Q: What surface does this nanobody cover on its target, a VapC family toxin from Cytophagales?

A: A mostly helical patch, where acidic and polar side chains surround hydrophobic ones. All structures and binding effects here are computed, not measured.

Q: The target sequence is: MAAGYLSDTNTLIDYLSEKYPTQALEWLDGIYETEAAISVINQIEALGFNFENPEEEQKCLQFVDASVIYPLDDEVVSRTIQLRKQVKIKLPDAIVAATALVHDLQLISRNTADFNKISGLVVINPYELPQS

The starting nanobody is: QVQLQESGGGLEQAGDSLRLSCAASGLTRRTFDMGWFRQAPGKEREFVAYIELRDGTTYYTNSVKGRFTISRDNAKNTVYLQMNSLKPEDTAVYYCARSRLGGSMTSAGTVPYWGQGTQVTVSS

Co-folded model of the target and the binder:
């Protein structure tokens, strides 16, 4: 079946604050109509963020509560260790990348430079979607 | 793709009741909010009521509290607006709306999905 998507923390924040161009917001709307999915790392980063506006924090909580949250389980741990031996990558990013690889997910992230080093990982930057 | 279809509008006299329906197609989840906005002639589209499809919590603008009731039938992917004790100032085109995930339903500027609208006219 079609591959699923994993959203990183910046994707969640940019989507909720509507920072993306209209076409990208609509693309993400379609994805999130089916399923929003994040790593437990993204849950921690998003809910640990200091929101200036309580309404924004409530929106973030609603998004996270509606999401499938992939745990840092034994498979993800093993893949993260392997990645960190193969490429120079920060631990949180390595966990997110490993989560996407273990579960055959396409990673949605604006940080393509760090993730493009990883063999087998499909990374999509909503800011850089092809124009139609 | 989410599509919203309103029905039930019409001409009523003050004090009468009317029920609007909004059928949604393309919904795959119950994590969104749905509701109603209205636009009177010469005015901006304004919030009326919304319901959280997940748990049924409702919210109303002050001018309709106690007179209007929003409800849902999740099996039919339909929300309803029961409008009682209608007043001439309720005259407007009523639009069904659905939120973005984690989005607000109290401002038209943040709402991405709209129906075509149904006219409600209340004569004095």
């Amino acid at each position: 079946m079609a591959a699923g998507y994993l959203s990183d923390t910046n994707t969640l924040i940019d989507y909720l604050s509507e920072k993306y161009p209209t076409q990208a917001l609509e693309w993400l709307d379609g994805i999130y109509e089916t399923e929003a999915a994040i790593s437990v790392i993204n849950q921690i980063e998003a809910l640990g963020f200091n929101f200036e506006n309580p309404e924004e924090e409530q929106k973030c909580l609603q998004f996270v509560d509606a999401s499938v949250i992939y745990p840092l389980d034994d498979e993800v741990v093993s893949r993260t260790i392997q990645l960190r031996k193969q490429v120079k990558i920060k631990l949180p990013d390595a966990i997110v990348a490993a989560t996407a690889l273990v579960h055959d997910l396409q990673l949605i992230s604006r940080n393509t430079a760090d993730f493009n080093k990883i063999s087998g990982l499909v990374v999509i930057n909503p800011y850089e979607l092809p124009q139609s | 793709q989410v599509q919203l279809q309103e029905s039930g509008g019409g001409l009523e006299q003050a004090g009468d009741s009317l029920r609007l329906s909004c059928a949604a197609s393309g919904l795959t989840r119950r994590t969104f909010d749905m509701g109603w906005f209205r636009q009177a002639p010469g005015k901006e589209r304004e919030f009326v009521a919304y319901i959280e499809l997940r748990d049924g919590t409702t919210y109303y603008t002050n001018s309709v509290k106690g007179r209007f009731t929003i409800s849902r039938d999740n099996a039919k992917n339909t929300v309803y607006l029961q409008m009682n004790s209608l007043k001439p100032e309720d005259t407007a085109v009523y639009y069904c709306a659905r939120s973005r995930l984690g989005g607000s339903m109290t401002s038209a500027g943040t709402v991405p999905y709209w129906g075509q609208g149904t006219q409600v006219t209340v004569s004095s």

Numbering sequentially along each chain, where do they meet?

A: The binder's CDR1 lies against target Tyr32, Glu33 and Ala66. In CDR3, Arg98 pairs with target Glu33, Arg100 pairs with Glu18 and Asp29, and Leu101 packs against Tyr32, Phe63 and Ala66.

Q: Would Gly26Gln in CDR1, with Leu101Tyr and Gly102Arg in CDR3, make the binder better?

A: Probably not; it looks far worse, with no reliable pose. Gly26 has no steady contact, but Leu101 occupies a hydrophobic patch and Gly102 skims target Leu16, Lys59 and Gln62. Larger residues may crowd that surface, though no single mutation can be blamed.

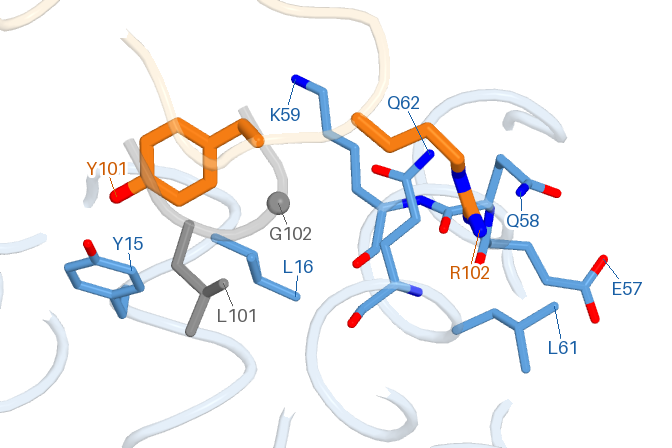
Leu101Tyr and Gly102Arg overlaid on the earlier pose near target Tyr15, Leu16, Lys59 and Gln62, with old side chains gray, new ones orange and target residues blue. In every panel, a dashed line is a polar contact in that particular model; a bond that most other predictions lack is treated as absent in the text.

Q: Do Leu27Val and Thr31Asn in CDR1, with Leu53Trp in CDR2, improve binding?

A: Yes, a large predicted improvement, and this becomes the working design. Positions 27 and 31 keep their contacts. Leu53 has no steady partner, whereas Trp53 spreads across target Gln62, Asp65 and Ala66, and neighboring Arg54 gains packing against Gln62. The broad ring is the likeliest contributor, though this variant does not isolate it.

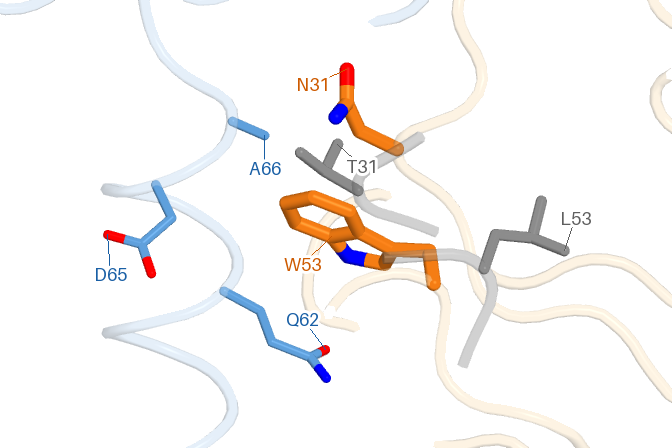
Leu53Trp and Thr31Asn near target Gln62, Asp65 and Ala66, with the old binder overlaid on the new pose.

Q: In the model, does Arg54Val in CDR2 tighten or loosen the complex?

A: It loosens it. Arginine lies along target Leu61 and Gln62 and forms a salt bridge with Asp65. Valine, short and uncharged, only grazes Gln62 and Asp65, and Trp53 loses its packing against Gln62. Arg54 stays.

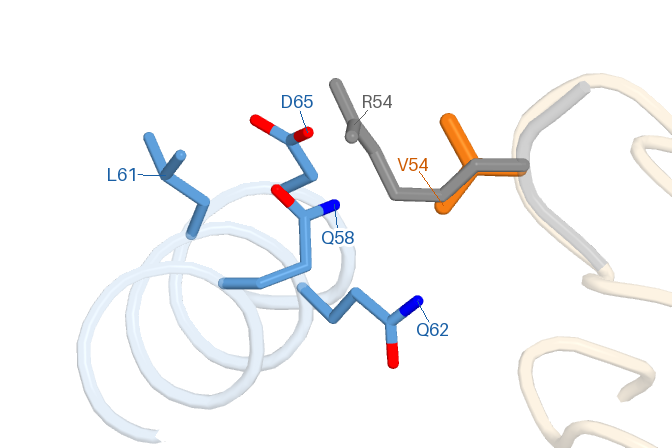
Arg54Val near target Leu61, Gln62 and Asp65.

Q: Would Glu52Arg, also in CDR2, help?

A: Probably, yes, and it joins the working design. Glutamate hardly reaches target Gln58 and Gln62, while the longer arginine packs against both. Arg54 also gains a backbone hydrogen bond with Gln62. Positive charge may suit this acidic target too.

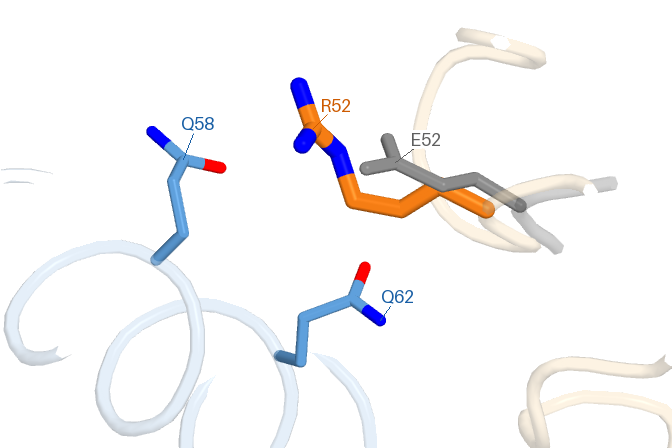
Glu52Arg beside target Gln58 and Gln62.

Q: Is Arg52His an improvement?

A: No, a predicted regression. The shorter histidine keeps target Gln62 but misses Gln58. The binder's Asp33 also loses a hydrogen bond to Gln62, and Trp53 and Arg54 lose some packing, suggesting that Arg52 supports its neighbors.

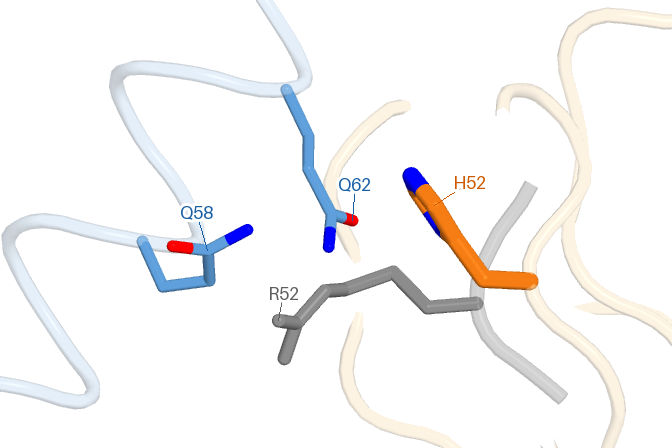
Arg52His beside target Gln58 and Gln62.

Q: Does Tyr113Phe in CDR3 tighten or loosen the modelled complex?

A: Neither, so tyrosine stays for now. It packs against target Glu33 and hydrogen-bonds to it, while phenylalanine, lacking the hydroxyl, merely brushes Asp29. That bond appears dispensable.

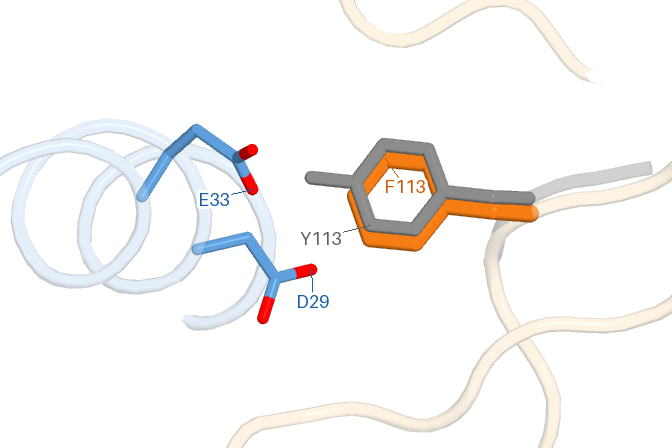
Tyr113Phe near target Asp29 and Glu33.

Q: Would reverting with Trp53Leu make the binder better?

A: Probably not; it looks far worse. Leucine keeps none of tryptophan's packing on target Gln62, Asp65 and Ala66, and the binder's Asp33 and Arg54 lose hydrogen bonds to Gln62, although Arg52 gains one. This isolates Trp53 as a major contributor, probably because its ring spans the helix surface.

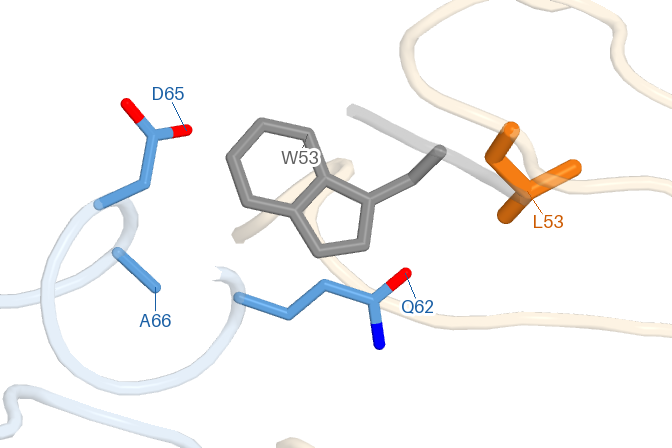
Trp53Leu near target Gln62, Asp65 and Ala66.

Q: Does Arg52Trp improve binding?

A: No, it is predicted to weaken it. Tryptophan keeps target Gln58 and Gln62 and adds Lys59, which also forms a salt bridge with the binder's Asp33. The contacts don't explain the decline; arginine's charge or flexibility may matter.

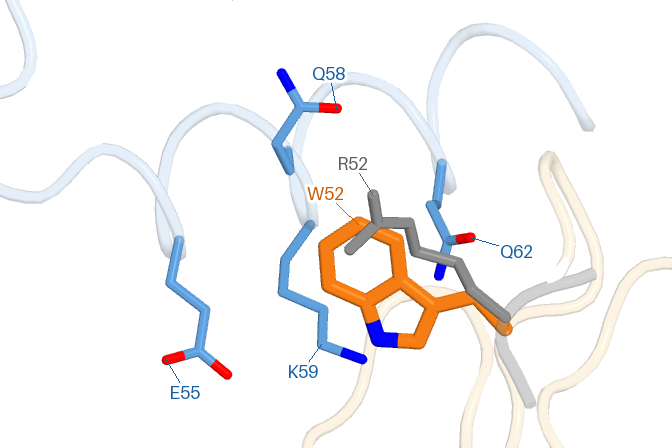
Arg52Trp near target Glu55, Gln58, Lys59 and Gln62.

Q: In the model, do Thr110Ser and Tyr113Leu in CDR3 tighten or loosen the complex?

A: They tighten it, and both enter the working design. Thr110 rests against target Glu18, whereas serine hydrogen-bonds to it. Leu113 gives up tyrosine's hold on target Glu33, but the binder's Thr28 now bonds to that residue's side chain and backbone. Arg54 trades its backbone bond with Gln62 for a hydrogen bond to Gln58. The credit cannot be divided between the mutations.

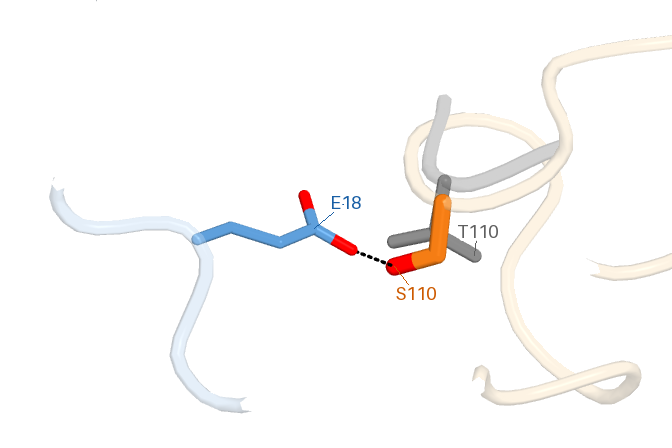
Thr110Ser beside target Glu18.

Q: Would Thr28Tyr in CDR1, with Gly109Arg and Pro112Thr in CDR3, help?

A: Probably not; it looks far worse. Tyr28 loses threonine's hydrogen bonds to target Glu33, and the binder's Phe32 no longer packs there. Positions 109 and 112 remain marginal contacts. Losing Glu33 is a plausible cause, though the CDR3 mutations could also alter that loop's shape.

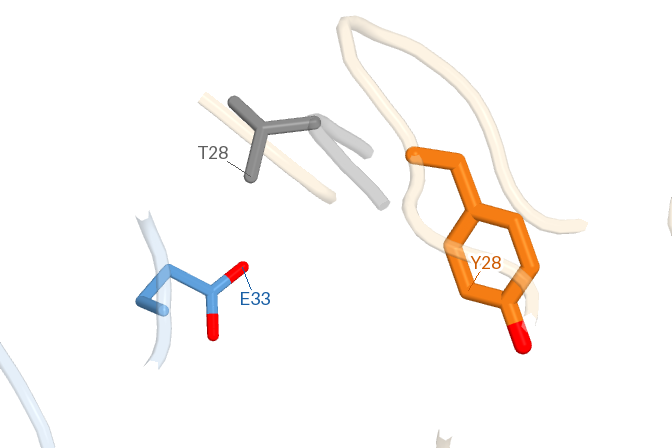
Thr28Tyr near target Glu33.

Q: Do Arg100Trp and Gly102Val in CDR3 represent an improvement?

A: No, a large predicted regression, with no dependable pose. Arg100 packs against target Tyr15, Leu25 and Asp29 and forms salt bridges with Glu18 and Asp29, which tryptophan cannot do. Valine adds bulk where glycine lies close to the target. Either could be responsible.

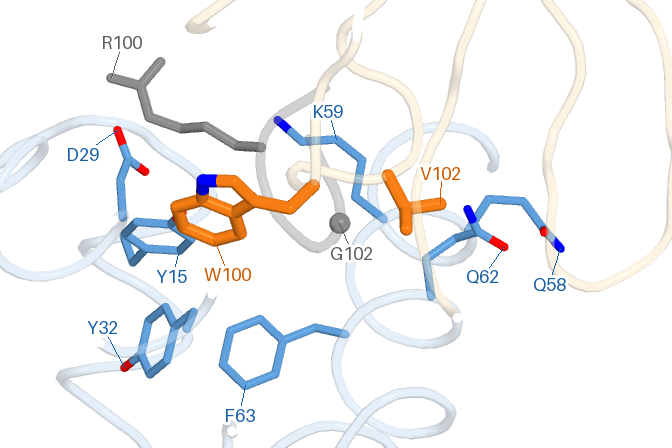
Arg100Trp and Gly102Val overlaid on the earlier pose near target Tyr15, Asp29, Gln62 and Phe63.

Q: Does Leu101Tyr alone tighten or loosen the modelled complex?

A: It loosens it greatly. Tyrosine keeps leucine's partners, adds target Tyr15 and Ala36, and hydrogen-bonds to Phe63, Ala66 and Ser67. Meanwhile, Thr28 loses a bond to target Glu33, and Arg54 one to Gln58. The new contacts don't explain the outcome; perhaps fitting a larger, more polar residue here displaces the other loops.

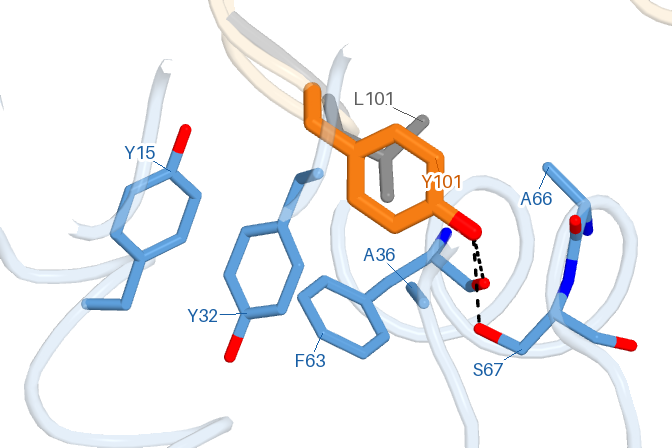
Leu101Tyr among target Tyr15, Tyr32, Ala36, Phe63, Ala66 and Ser67.

Q: Would Leu101Tyr together with Arg54Tyr and Arg98Asp make the binder better?

A: Probably not; it looks far worse, and no trustworthy pose emerges. The arginines' salt bridges to target Asp65 and Glu33 become impossible, and Asp98 would put negative charge near Glu33. Since Leu101Tyr is damaging alone, the cost of the other mutations is unclear.

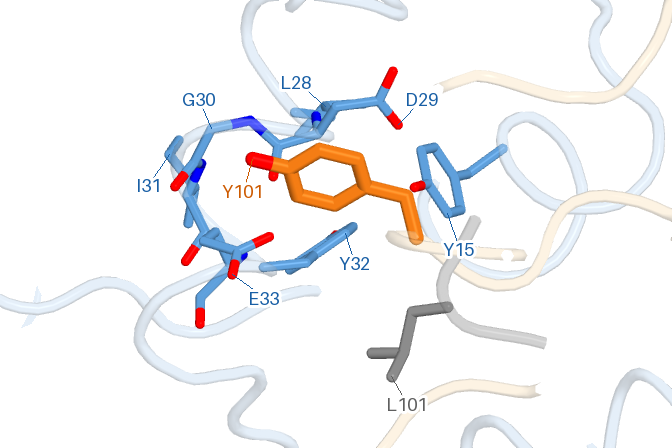
Leu101Tyr overlaid on the earlier pose near target Tyr15, Asp29, Tyr32 and Glu33.

Q: Do Asp33Ser in CDR1 and Trp53Val in CDR2 improve binding?

A: No, the prediction is far worse. Serine preserves the hydrogen bond to target Gln62, but valine only grazes that residue and leaves Asp65 and Ala66. Thr28's bonds to target Glu33 also disappear. Given the Trp53Leu result, the missing ring is the likelier cause.

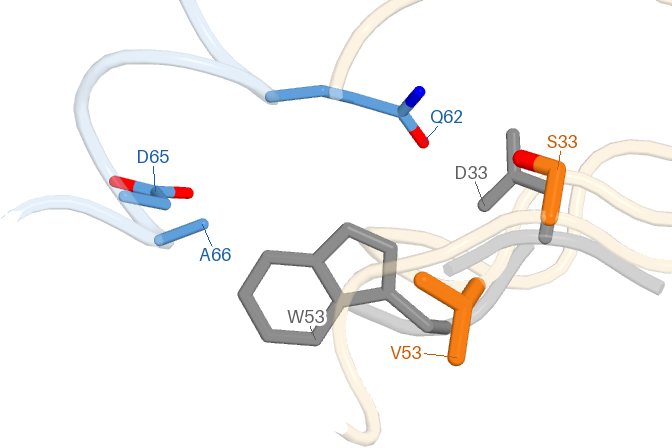
Trp53Val and Asp33Ser near target Gln62, Asp65 and Ala66.

Q: In the model, does Arg52Tyr tighten or loosen the complex?

A: It loosens it. Arg52 now hydrogen-bonds to target Gln58 and packs against Gln62; tyrosine keeps only the packing. The binder's Asp33 and Trp53 lose contacts with Gln62, and Arg54 its bond to Gln58. Like histidine and tryptophan, this ring seems a poor substitute for a flexible, charged chain.

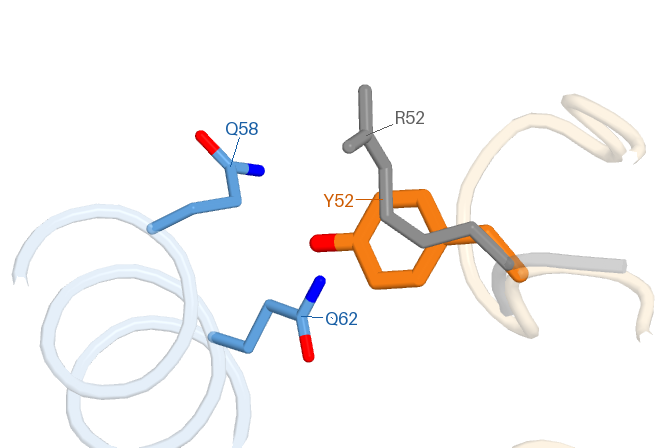
Arg52Tyr beside target Gln58 and Gln62.

Q: Which design is best overall?

A: The one carrying Leu27Val, Thr31Asn, Glu52Arg, Leu53Trp, Thr110Ser and Tyr113Leu. It is predicted to bind far better than the start, with a confidently modelled interface.

Its sequence is: QVQLQESGGGLEQAGDSLRLSCAASGVTRRNFDMGWFRQAPGKEREFVAYIRWRDGTTYYTNSVKGRFTISRDNAKNTVYLQMNSLKPEDTAVYYCARSRLGGSMTSAGSVPLWGQGTQVTVSS

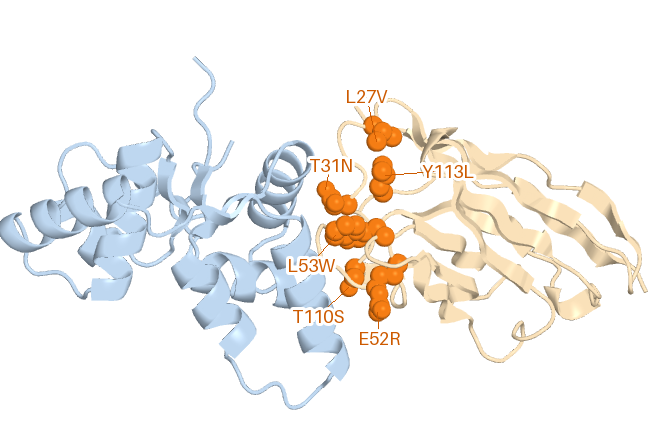
The final complex, with the target pale blue, the binder pale orange and side chains that differ from the start as orange spheres.

Q: What does this target want from a binder?

A: Along the target helix from Gln58 to Ala66, the predictions favor a broad tryptophan at binder position 53, flanked by arginines at 52 and 54 that reach Gln58, Gln62 and Asp65. They favor leucine at 101 against target Tyr32, Phe63 and Ala66.

The best model also meets the target's acidic residues with Arg98 and Arg100, and with small hydroxyl side chains at 28 and 110, though these are never tested singly.

The predictions argue against rings at 52, smaller aliphatic residues at 53, valine at 54 and tyrosine at 101, and less certainly against bulk at 102. Extra contacts alone do not ensure better predicted binding.